The binder covers a stretch of beta strands and the adjoining loops on a DUF3224 domain-containing protein from Micromonospora. This surface mixes aromatic and aliphatic side chains with charged ones and several glycines. The binder is a helical minibinder of 86 residues.

Target sequence: MRVRAVGAVDLIWDEQPPYDDRAGGRLARVVVTKEFQGDLQASSVAHLLKTESAWPGSGGYVGLERVVGTLHGRPGSFVLQHCGVMDRGCGTLTIQVVPDTGTGELTGLTGTMEILLVDGERGFTFDYSVDA

Starting binder: SREVRRFFKGVEKAAMADPNVINMARHVITQPTPEAVIAALKIEAKSKDKAVSSIAAQLLEYIKEGKLTPQEIKNELGDILMDLMI

In silico complex, binder last:
Amino acid sequence: MRVRAVGAVDLIWDEQPPYDDRAGGRLARVVVTKEFQGDLQASSVAHLLKTESAWPGSGGYVGLERVVGTLHGRPGSFVLQHCGVMDRGCGTLTIQVVPDTGTGELTGLTGTMEILLVDGERGFTFDYSVDA
Amino acid sequence: SREVRRFFKGVEKAAMADPNVINMARHVITQPTPEAVIAALKIEAKSKDKAVSSIAAQLLEYIKEGKLTPQEIKNELGDILMDLMI
């Protein structure tokens, strides 16, 4: 049964020095620490690999993020995978649960997350299932 | 400058609250020349969305005052759009 969780997220962004900085783009690791509030009450650390292209607003990233806390009252943890691309300010982002990474009461978790901006704040929707 | 940094923090907050500010940023960053950037900003300064028009008008004023170049504006708006994707 698919369920939707909603809430807010605060994050701290820590970009490391580039590990490759040449014509065509700059590659760097970014560490993002998050606090989720609402239907997901959790914290996470995400490690991203980011490309910034020479044209403003072009780039992309991939990432893995371990989330630890409670989802609609179910304690556990899980891993999210990110893939985002922006082409001169127009972008797409997918965030999905890596299969079989759920622990505790989140064992068997599958789902996808969306990030949204509401009244000047970053929020999320998380559509998920915990079907064993 | 401190004034300019504070202004762009305000633009970021406005973009988080108003999709039309995001659309304005996209319009400006896709312009290939400084002249095209200025032309795009003049269009956006006439927007019926007050947040869009006031931001665009202030950016035009910063160009006139020599506080920002069109390329610097593109860079700042591009950074904002990238940061908001995540």

All structures and outcomes here are model predictions, not experimental results.

At the start, the binder's helix 1 lies against the target's Gly120 and Glu121, and helix 2 meets the loops carrying Trp55 and Gly89. Helix 5 and the terminal residue run from the target's Pro56 across its strands. This design is the first lead, and each candidate is built on the current lead and compared with it.

## Candidate 1

Does Met85Arg raise, lower or preserve predicted binding? It lowers it. The binder's Met85, in helix 5, rests on the target's Tyr61 and Met86, whereas arginine leaves them for Leu117. Binder Lys13 gains a salt bridge to target Glu121, among other new contacts, but these do not compensate. A charged group probably suits the nonpolar patch poorly. The starting design remains the lead.

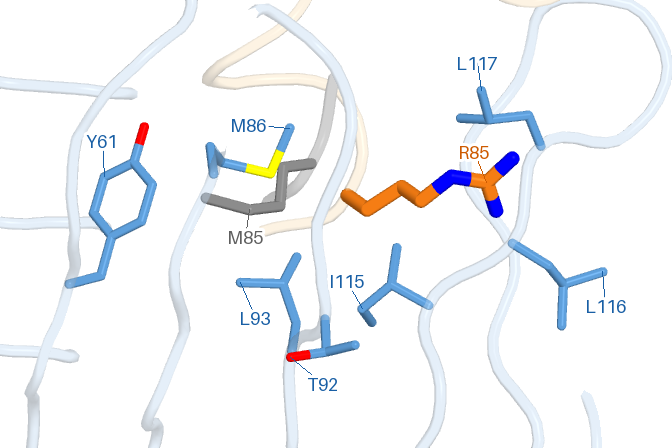
Met85Arg near target Tyr61, Met86 and Leu117, with the old side chain gray, the new one orange and target residues blue. Dashes in these pictures mark polar contacts in a single prediction; the discussion ignores those that don't recur across predictions.

## Candidate 2

Is Glu12Tyr positive, negative or null for predicted affinity? Positive. Glu12, in helix 1, has no lasting contact with the target, while tyrosine hydrogen-bonds to the target's Arg122. Its long, rigid ring may hold a polar group where glutamate could not. Binder Met16 also settles against Arg122 and Leu81 against target Met86, though binder Met82 leaves target Gly57. This candidate becomes the current lead.

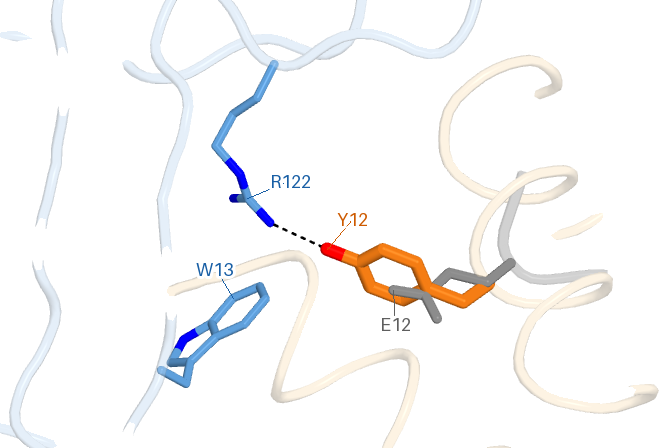
Glu12Tyr with target Trp13 and Arg122.

## Candidate 3

Is it true that Asn75Asp/Leu84Phe would impair recognition of the target? True, and severely, in the prediction. Both positions lie in helix 5. In the lead, Asn75 only grazes the target's Pro56, while Leu84 rests on target Leu117 and hydrogen-bonds through its backbone to Arg122. The candidate has no reliable placement on the target, so neither the added charge nor the larger ring can be singled out. Both are dropped.

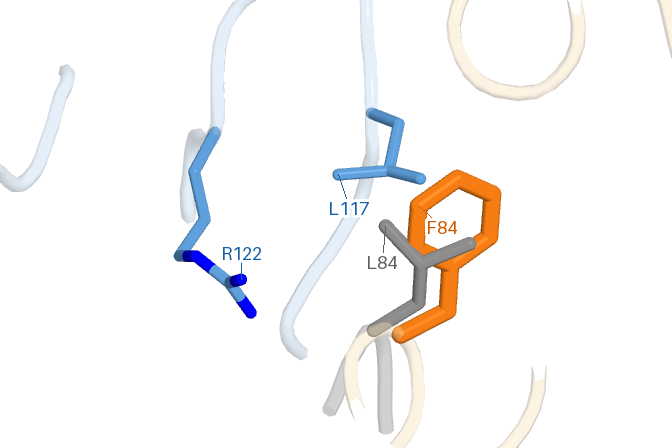
Leu84Phe with target Leu117 and Arg122.

## Candidate 4

What does Lys74Tyr/Leu81Met/Leu84Arg do to affinity? Predicted affinity falls sharply. These helix 5 residues originally lean on the target's Pro56, Met86 and Leu117, respectively, and afterwards no trustworthy complex forms. Arginine at 84 would bring a positive charge near the target's Arg122, a plausible cost, but the other replacements may contribute. The lead is unchanged.

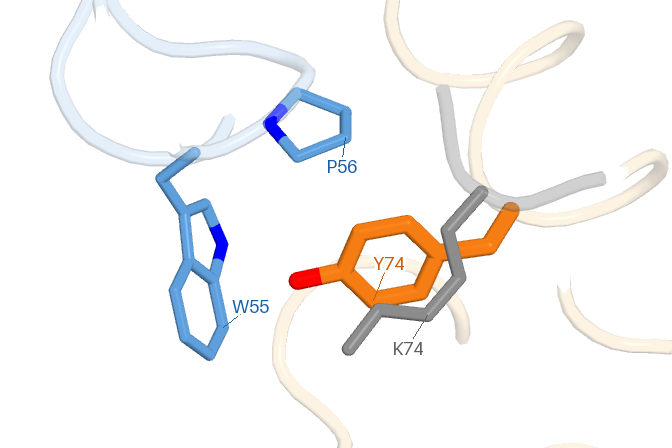
Lys74Tyr with target Trp55 and Pro56.

## Candidate 5

Consider Ala17Phe/Arg26Glu/Asp83Glu: does binding rise, fall or hold? It is predicted to fall steeply. In the lead, Ala17 of helix 1 skims target Asp119 and Gly120, Arg26 of helix 2 hydrogen-bonds to the backbone of Gly89, and Asp83 of helix 5 makes a backbone hydrogen bond to Arg122. The new arrangement is uncertain. Glutamate cannot donate a hydrogen bond as arginine does, which may be part of the loss. None of these replacements is kept.

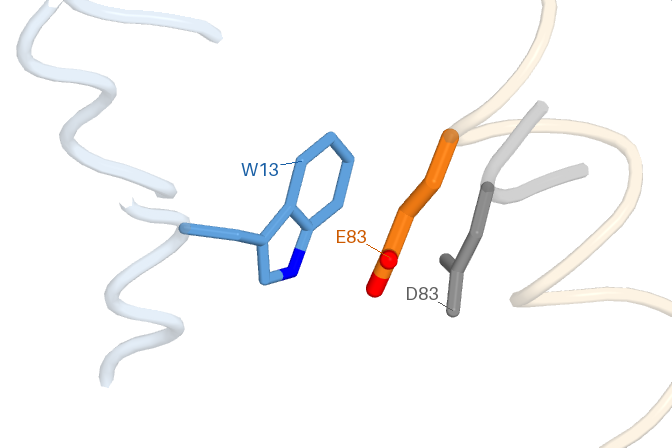
Asp83Glu with target Trp13.

## Candidate 6

How does Asn75Pro/Ile86Leu rate for affinity: positive, negative or null? Negative, the model predicts. Proline brushes the target's Pro56 just as asparagine does. At the binder's terminus, leucine keeps isoleucine's contacts with target Trp13, Leu48 and Tyr61 and adds a backbone hydrogen bond to Arg122. These contacts do not explain the decline, though proline could strain helix 5. The current lead stays.

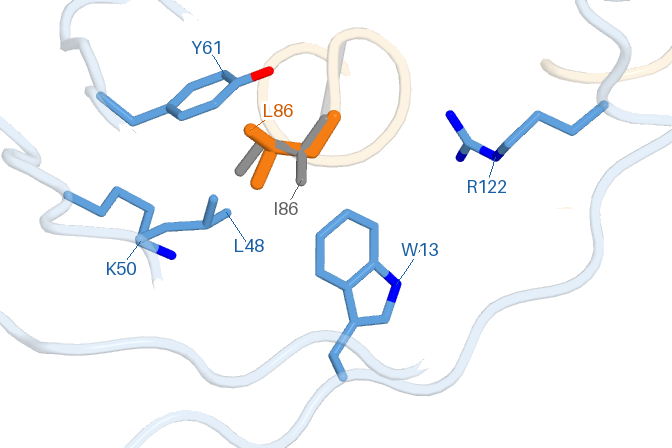
Ile86Leu among target Trp13, Leu48, Tyr61 and Arg122.

## Candidate 7

Would Lys74Trp impair recognition of the target? Yes, predicted recognition is impaired. Lysine in helix 5 lies against the target's Pro56, and tryptophan touches both Pro56 and Trp55. Further along, binder Met82 regains target Gly57, but Leu81 loses target Met86. The bulky ring may shift the helix, trading contact on the strands for contact with the loop. Lysine is retained.

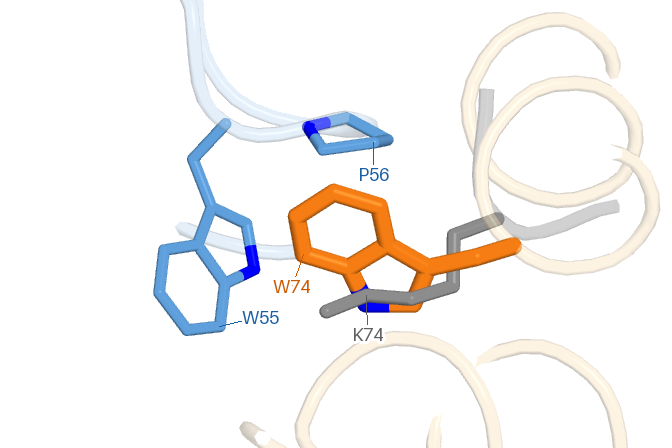
Lys74Trp beside target Trp55 and Pro56.

## Candidate 8

How does affinity respond to Leu84Ile/Met85Arg? The model shows a large decrease. In the lead, Leu84 meets target Leu117, and Met85 nestles among target Tyr61, Gly84, Val85, Met86 and Leu93. The candidate finds no dependable position. Arginine at 85 is already unfavorable alone, and isoleucine, branched close to the backbone, may add a poor fit in the helix. Neither is adopted.

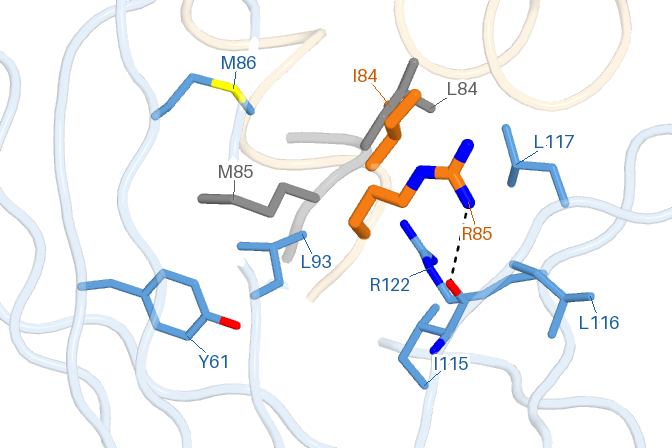
Leu84Ile and Met85Arg with target Tyr61, Met86, Leu93, Leu117 and Arg122.

## Candidate 9

Does Leu81Ile/Asp83Glu/Leu84Trp strengthen, weaken or preserve binding? It greatly weakens predicted binding. In the lead's helix 5, Leu81 touches target Met86, Leu84 touches Leu117, and the backbones of Asp83 and Leu84 bond to Arg122. The model cannot place the altered binder with confidence. Tryptophan may be too large here, although the replacements cannot be separated. The lead holds.

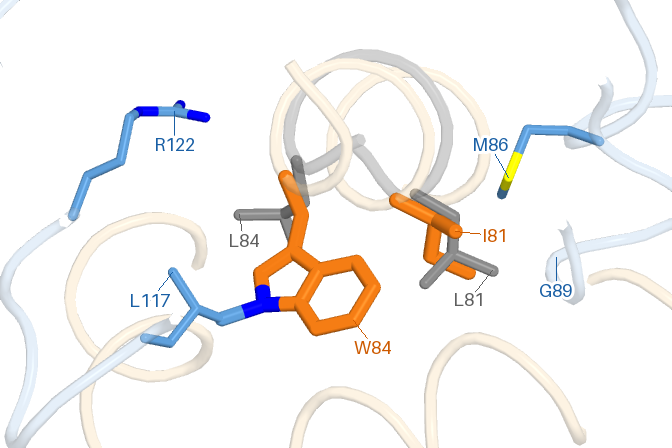
Leu81Ile and Leu84Trp with target Met86, Gly89, Leu117 and Arg122.

## Candidate 10

Would you rate Leu84Gln as positive, negative or null for affinity? Strongly negative, by prediction. This replacement alone leaves the binder without a reliable placement. Glutamine is similar in size to leucine but puts a polar amide where a hydrocarbon meets the target's Leu117. Since the larger and differently branched residues tried here also accompany losses, both leucine's shape and its nonpolar character may matter. Leucine stays.

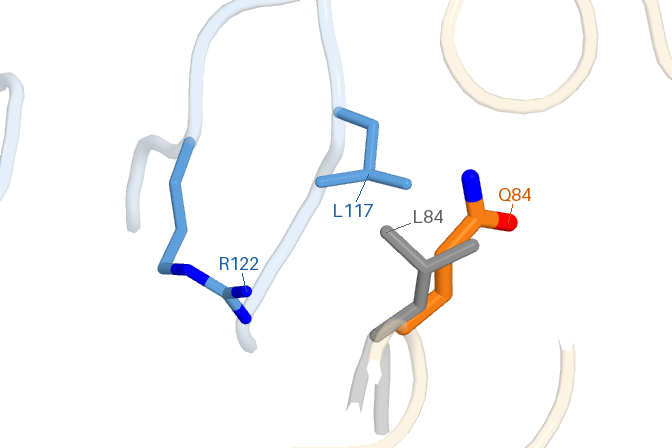
Leu84Gln beside target Leu117 and Arg122.

## Candidate 11

Is recognition of the target impaired by Thr30Ile? No, predicted recognition stays about steady. Threonine in helix 2 only brushes the target's Arg88, and isoleucine brushes Arg88 and Trp55. Neither short, branched side chain seems to reach far enough for a firm contact. The replacement is not carried forward.

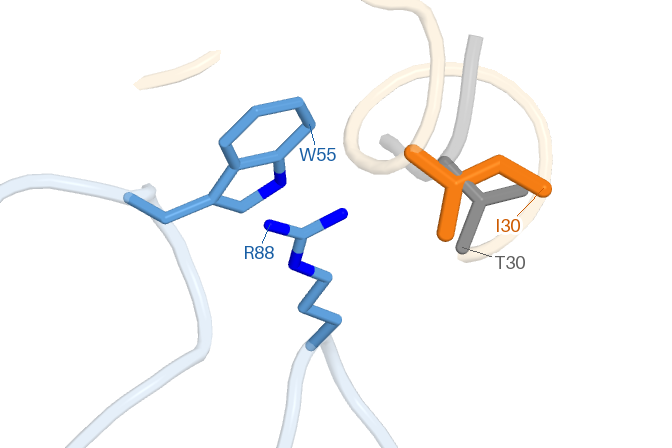
Thr30Ile near target Trp55 and Arg88.

## Candidate 12

What is the effect of Tyr12Trp/Leu84Ala/Met85Pro on affinity? Computed affinity drops heavily. Tryptophan lies against target Leu117 and Arg122 but lacks tyrosine's hydrogen bond. Alanine merely skims Ile115 and Arg122, and proline retains only Leu93 from methionine's patch on the target. Helix 1 also rearranges, with binder Met16 leaving target Gly120, Glu121 and Arg122 for Leu116. Lost nonpolar packing probably contributes, and a new salt bridge from binder Lys13 to target Glu121 does not rescue it. The lead is unchanged.

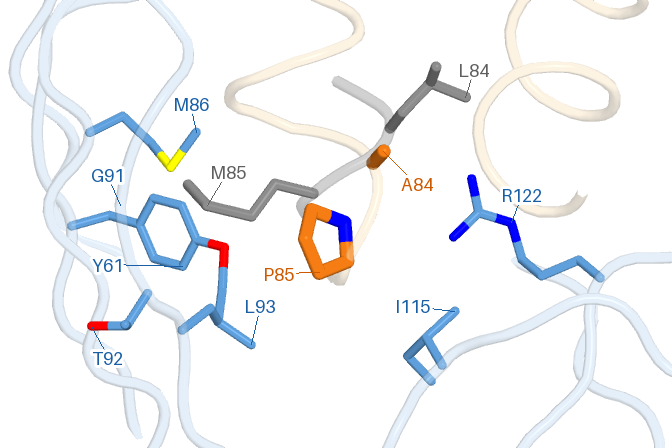
Leu84Ala and Met85Pro with target Tyr61, Met86, Leu93, Ile115 and Arg122.

## Candidate 13

Consider Thr30Arg/Met82Phe: is binding raised, lowered or preserved? Raised, according to the model. Where Thr30 only grazes the target's Arg88, arginine hydrogen-bonds to its backbone, an option even between residues of like charge. In helix 5, phenylalanine keeps methionine's contacts with target Gly59 and Met86 and adds Lys50 and Gly60. Glycines leave room for a flat ring to lie close to the strand. Either replacement could supply the gain, and both enter the current lead.

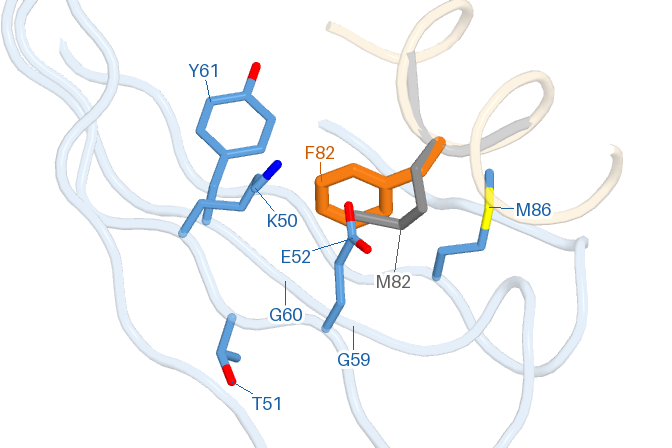
Met82Phe with target Lys50, Gly59, Gly60 and Met86.

## Candidate 14

Does Tyr12Arg/Arg26His/Phe82Asn count as positive, negative or null for affinity? Heavily negative in the prediction. It replaces the binder's hydrogen-bond partners for target Arg122 and Gly89, along with the ring over Gly59 and Gly60, and no convincing complex remains. Arginine may repel Arg122, histidine may fall short of Gly89, and asparagine offers little nonpolar surface. Their shares are unknown, and all are discarded.

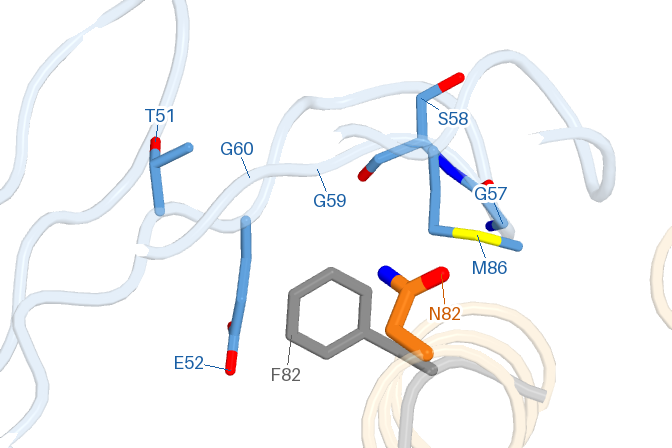
Phe82Asn with target Glu52, Gly59, Gly60 and Met86.

## Candidate 15

True or false: would Asn75Phe/Gly78Arg/Ile86Val impair recognition? True, predicted recognition suffers badly. In the lead's helix 5, Asn75 and Gly78 sit just within reach of the target's Pro56 loop, while terminal Ile86 covers target Trp13, Leu48 and Tyr61. The candidate's placement is unresolved. Larger side chains could crowd the loop, and valine could leave the terminal patch underfilled. The current lead stands.

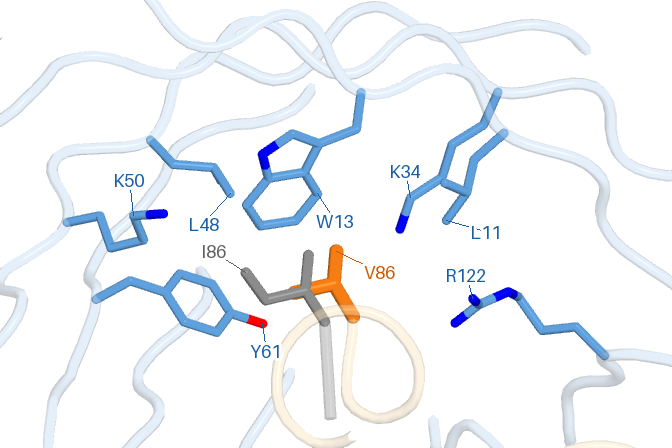
Ile86Val with target Trp13, Leu48 and Tyr61.

## Candidate 16

How does Pro32Glu/Lys74Arg/Met85Phe affect affinity? Predicted affinity increases. In a binder loop, glutamate lies against target Trp55, which proline only skims. Arginine keeps lysine's contact with Pro56. Phenylalanine retains methionine's patch of target Tyr61, Gly84, Val85, Met86, Gly91 and Leu93 and extends to Thr92, suggesting that a broad ring suits this shallow surface.

Meanwhile, binder Ile29 trades its backbone hydrogen bond to target Trp55 for contact with Pro56, and Phe82 loses target Lys50. No replacement is isolated, so the credit goes to the set, which joins the current lead.

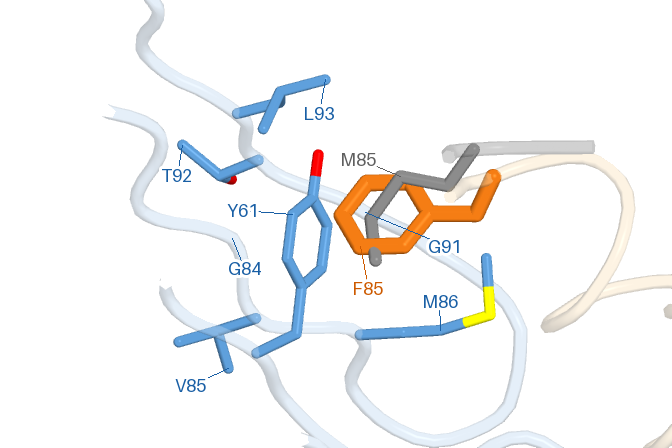
Met85Phe with target Tyr61, Gly84, Val85, Met86, Gly91, Thr92 and Leu93.

## Candidate 17

Does Leu81Tyr/Leu84Phe raise, lower or preserve binding? It lowers modelled binding by a wide margin. Tyrosine loses Leu81's contact with target Met86. Phenylalanine presses against target Leu117 and Arg122, but Leu84's backbone hydrogen bond to Arg122 is gone, and the binder sits differently. The rings may be too bulky for helix 5 to keep its seat. Both leucines remain.

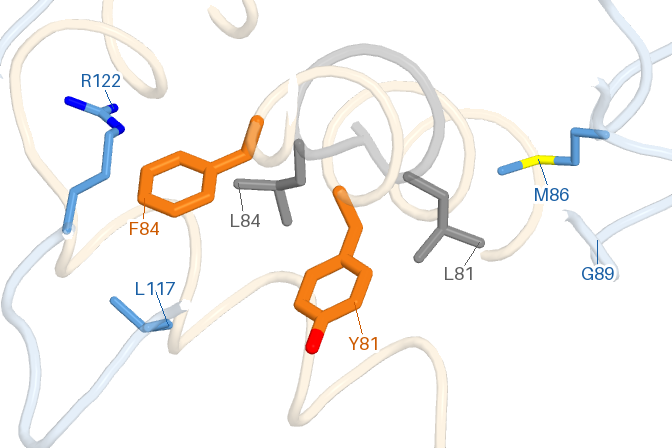
Leu81Tyr and Leu84Phe with target Met86, Gly89, Leu117 and Arg122.

## What the predictions favor

The best design is candidate 16, carrying Glu12Tyr/Thr30Arg/Pro32Glu/Lys74Arg/Met82Phe/Met85Phe. It is predicted to bind far better than the starting design, with a confidently modelled interface.

Final binder: SREVRRFFKGVYKAAMADPNVINMARHVIRQETPEAVIAALKIEAKSKDKAVSSIAAQLLEYIKEGKLTPQEIRNELGDILFDLFI

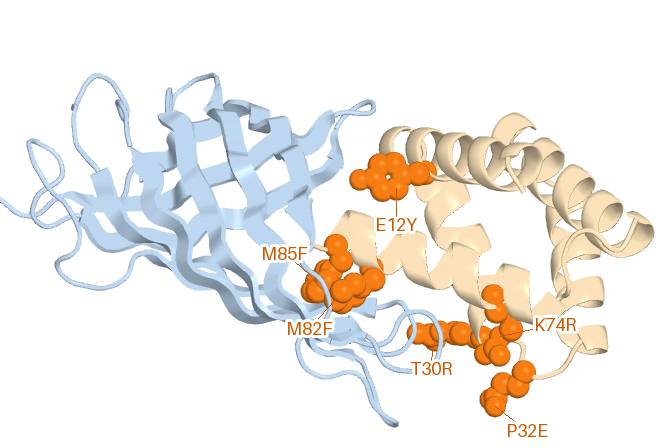
The whole final complex, with the target pale blue, the binder pale orange and side chains that differ from the start as orange spheres.

The predictions favor a nonpolar face at the end of helix 5. Binder Phe82 covers target Gly59 and Gly60, Phe85 spreads between Tyr61 and Leu93, and Leu81 and Ile86 meet target Met86 and Tyr61, respectively. Leucine is preferred at binder position 84, where every candidate with a replacement fares far worse. In the final model its steady contact is a backbone hydrogen bond to target Arg122, so its side chain may serve partly to position the helix.

Around this face, the predictions favor long side chains that reach hydrogen-bond partners: Tyr12 to target Arg122, Arg26 to the backbone of Gly89, and Arg30 to the backbone of Arg88. Binder Met16 holds the target's Gly120 loop, while Ile29, Glu32 and Arg74 lie against target Trp55 and Pro56. Of the replacements kept, only Tyr12 is supported by a test on its own.

The clearest things to avoid are glutamine at binder position 84, arginine at 85 and tryptophan at 74, each of which lowers predicted binding alone. Proline in helix 5 and aromatic rings at 81 or 84 are also suspect, though that evidence comes only from combined replacements.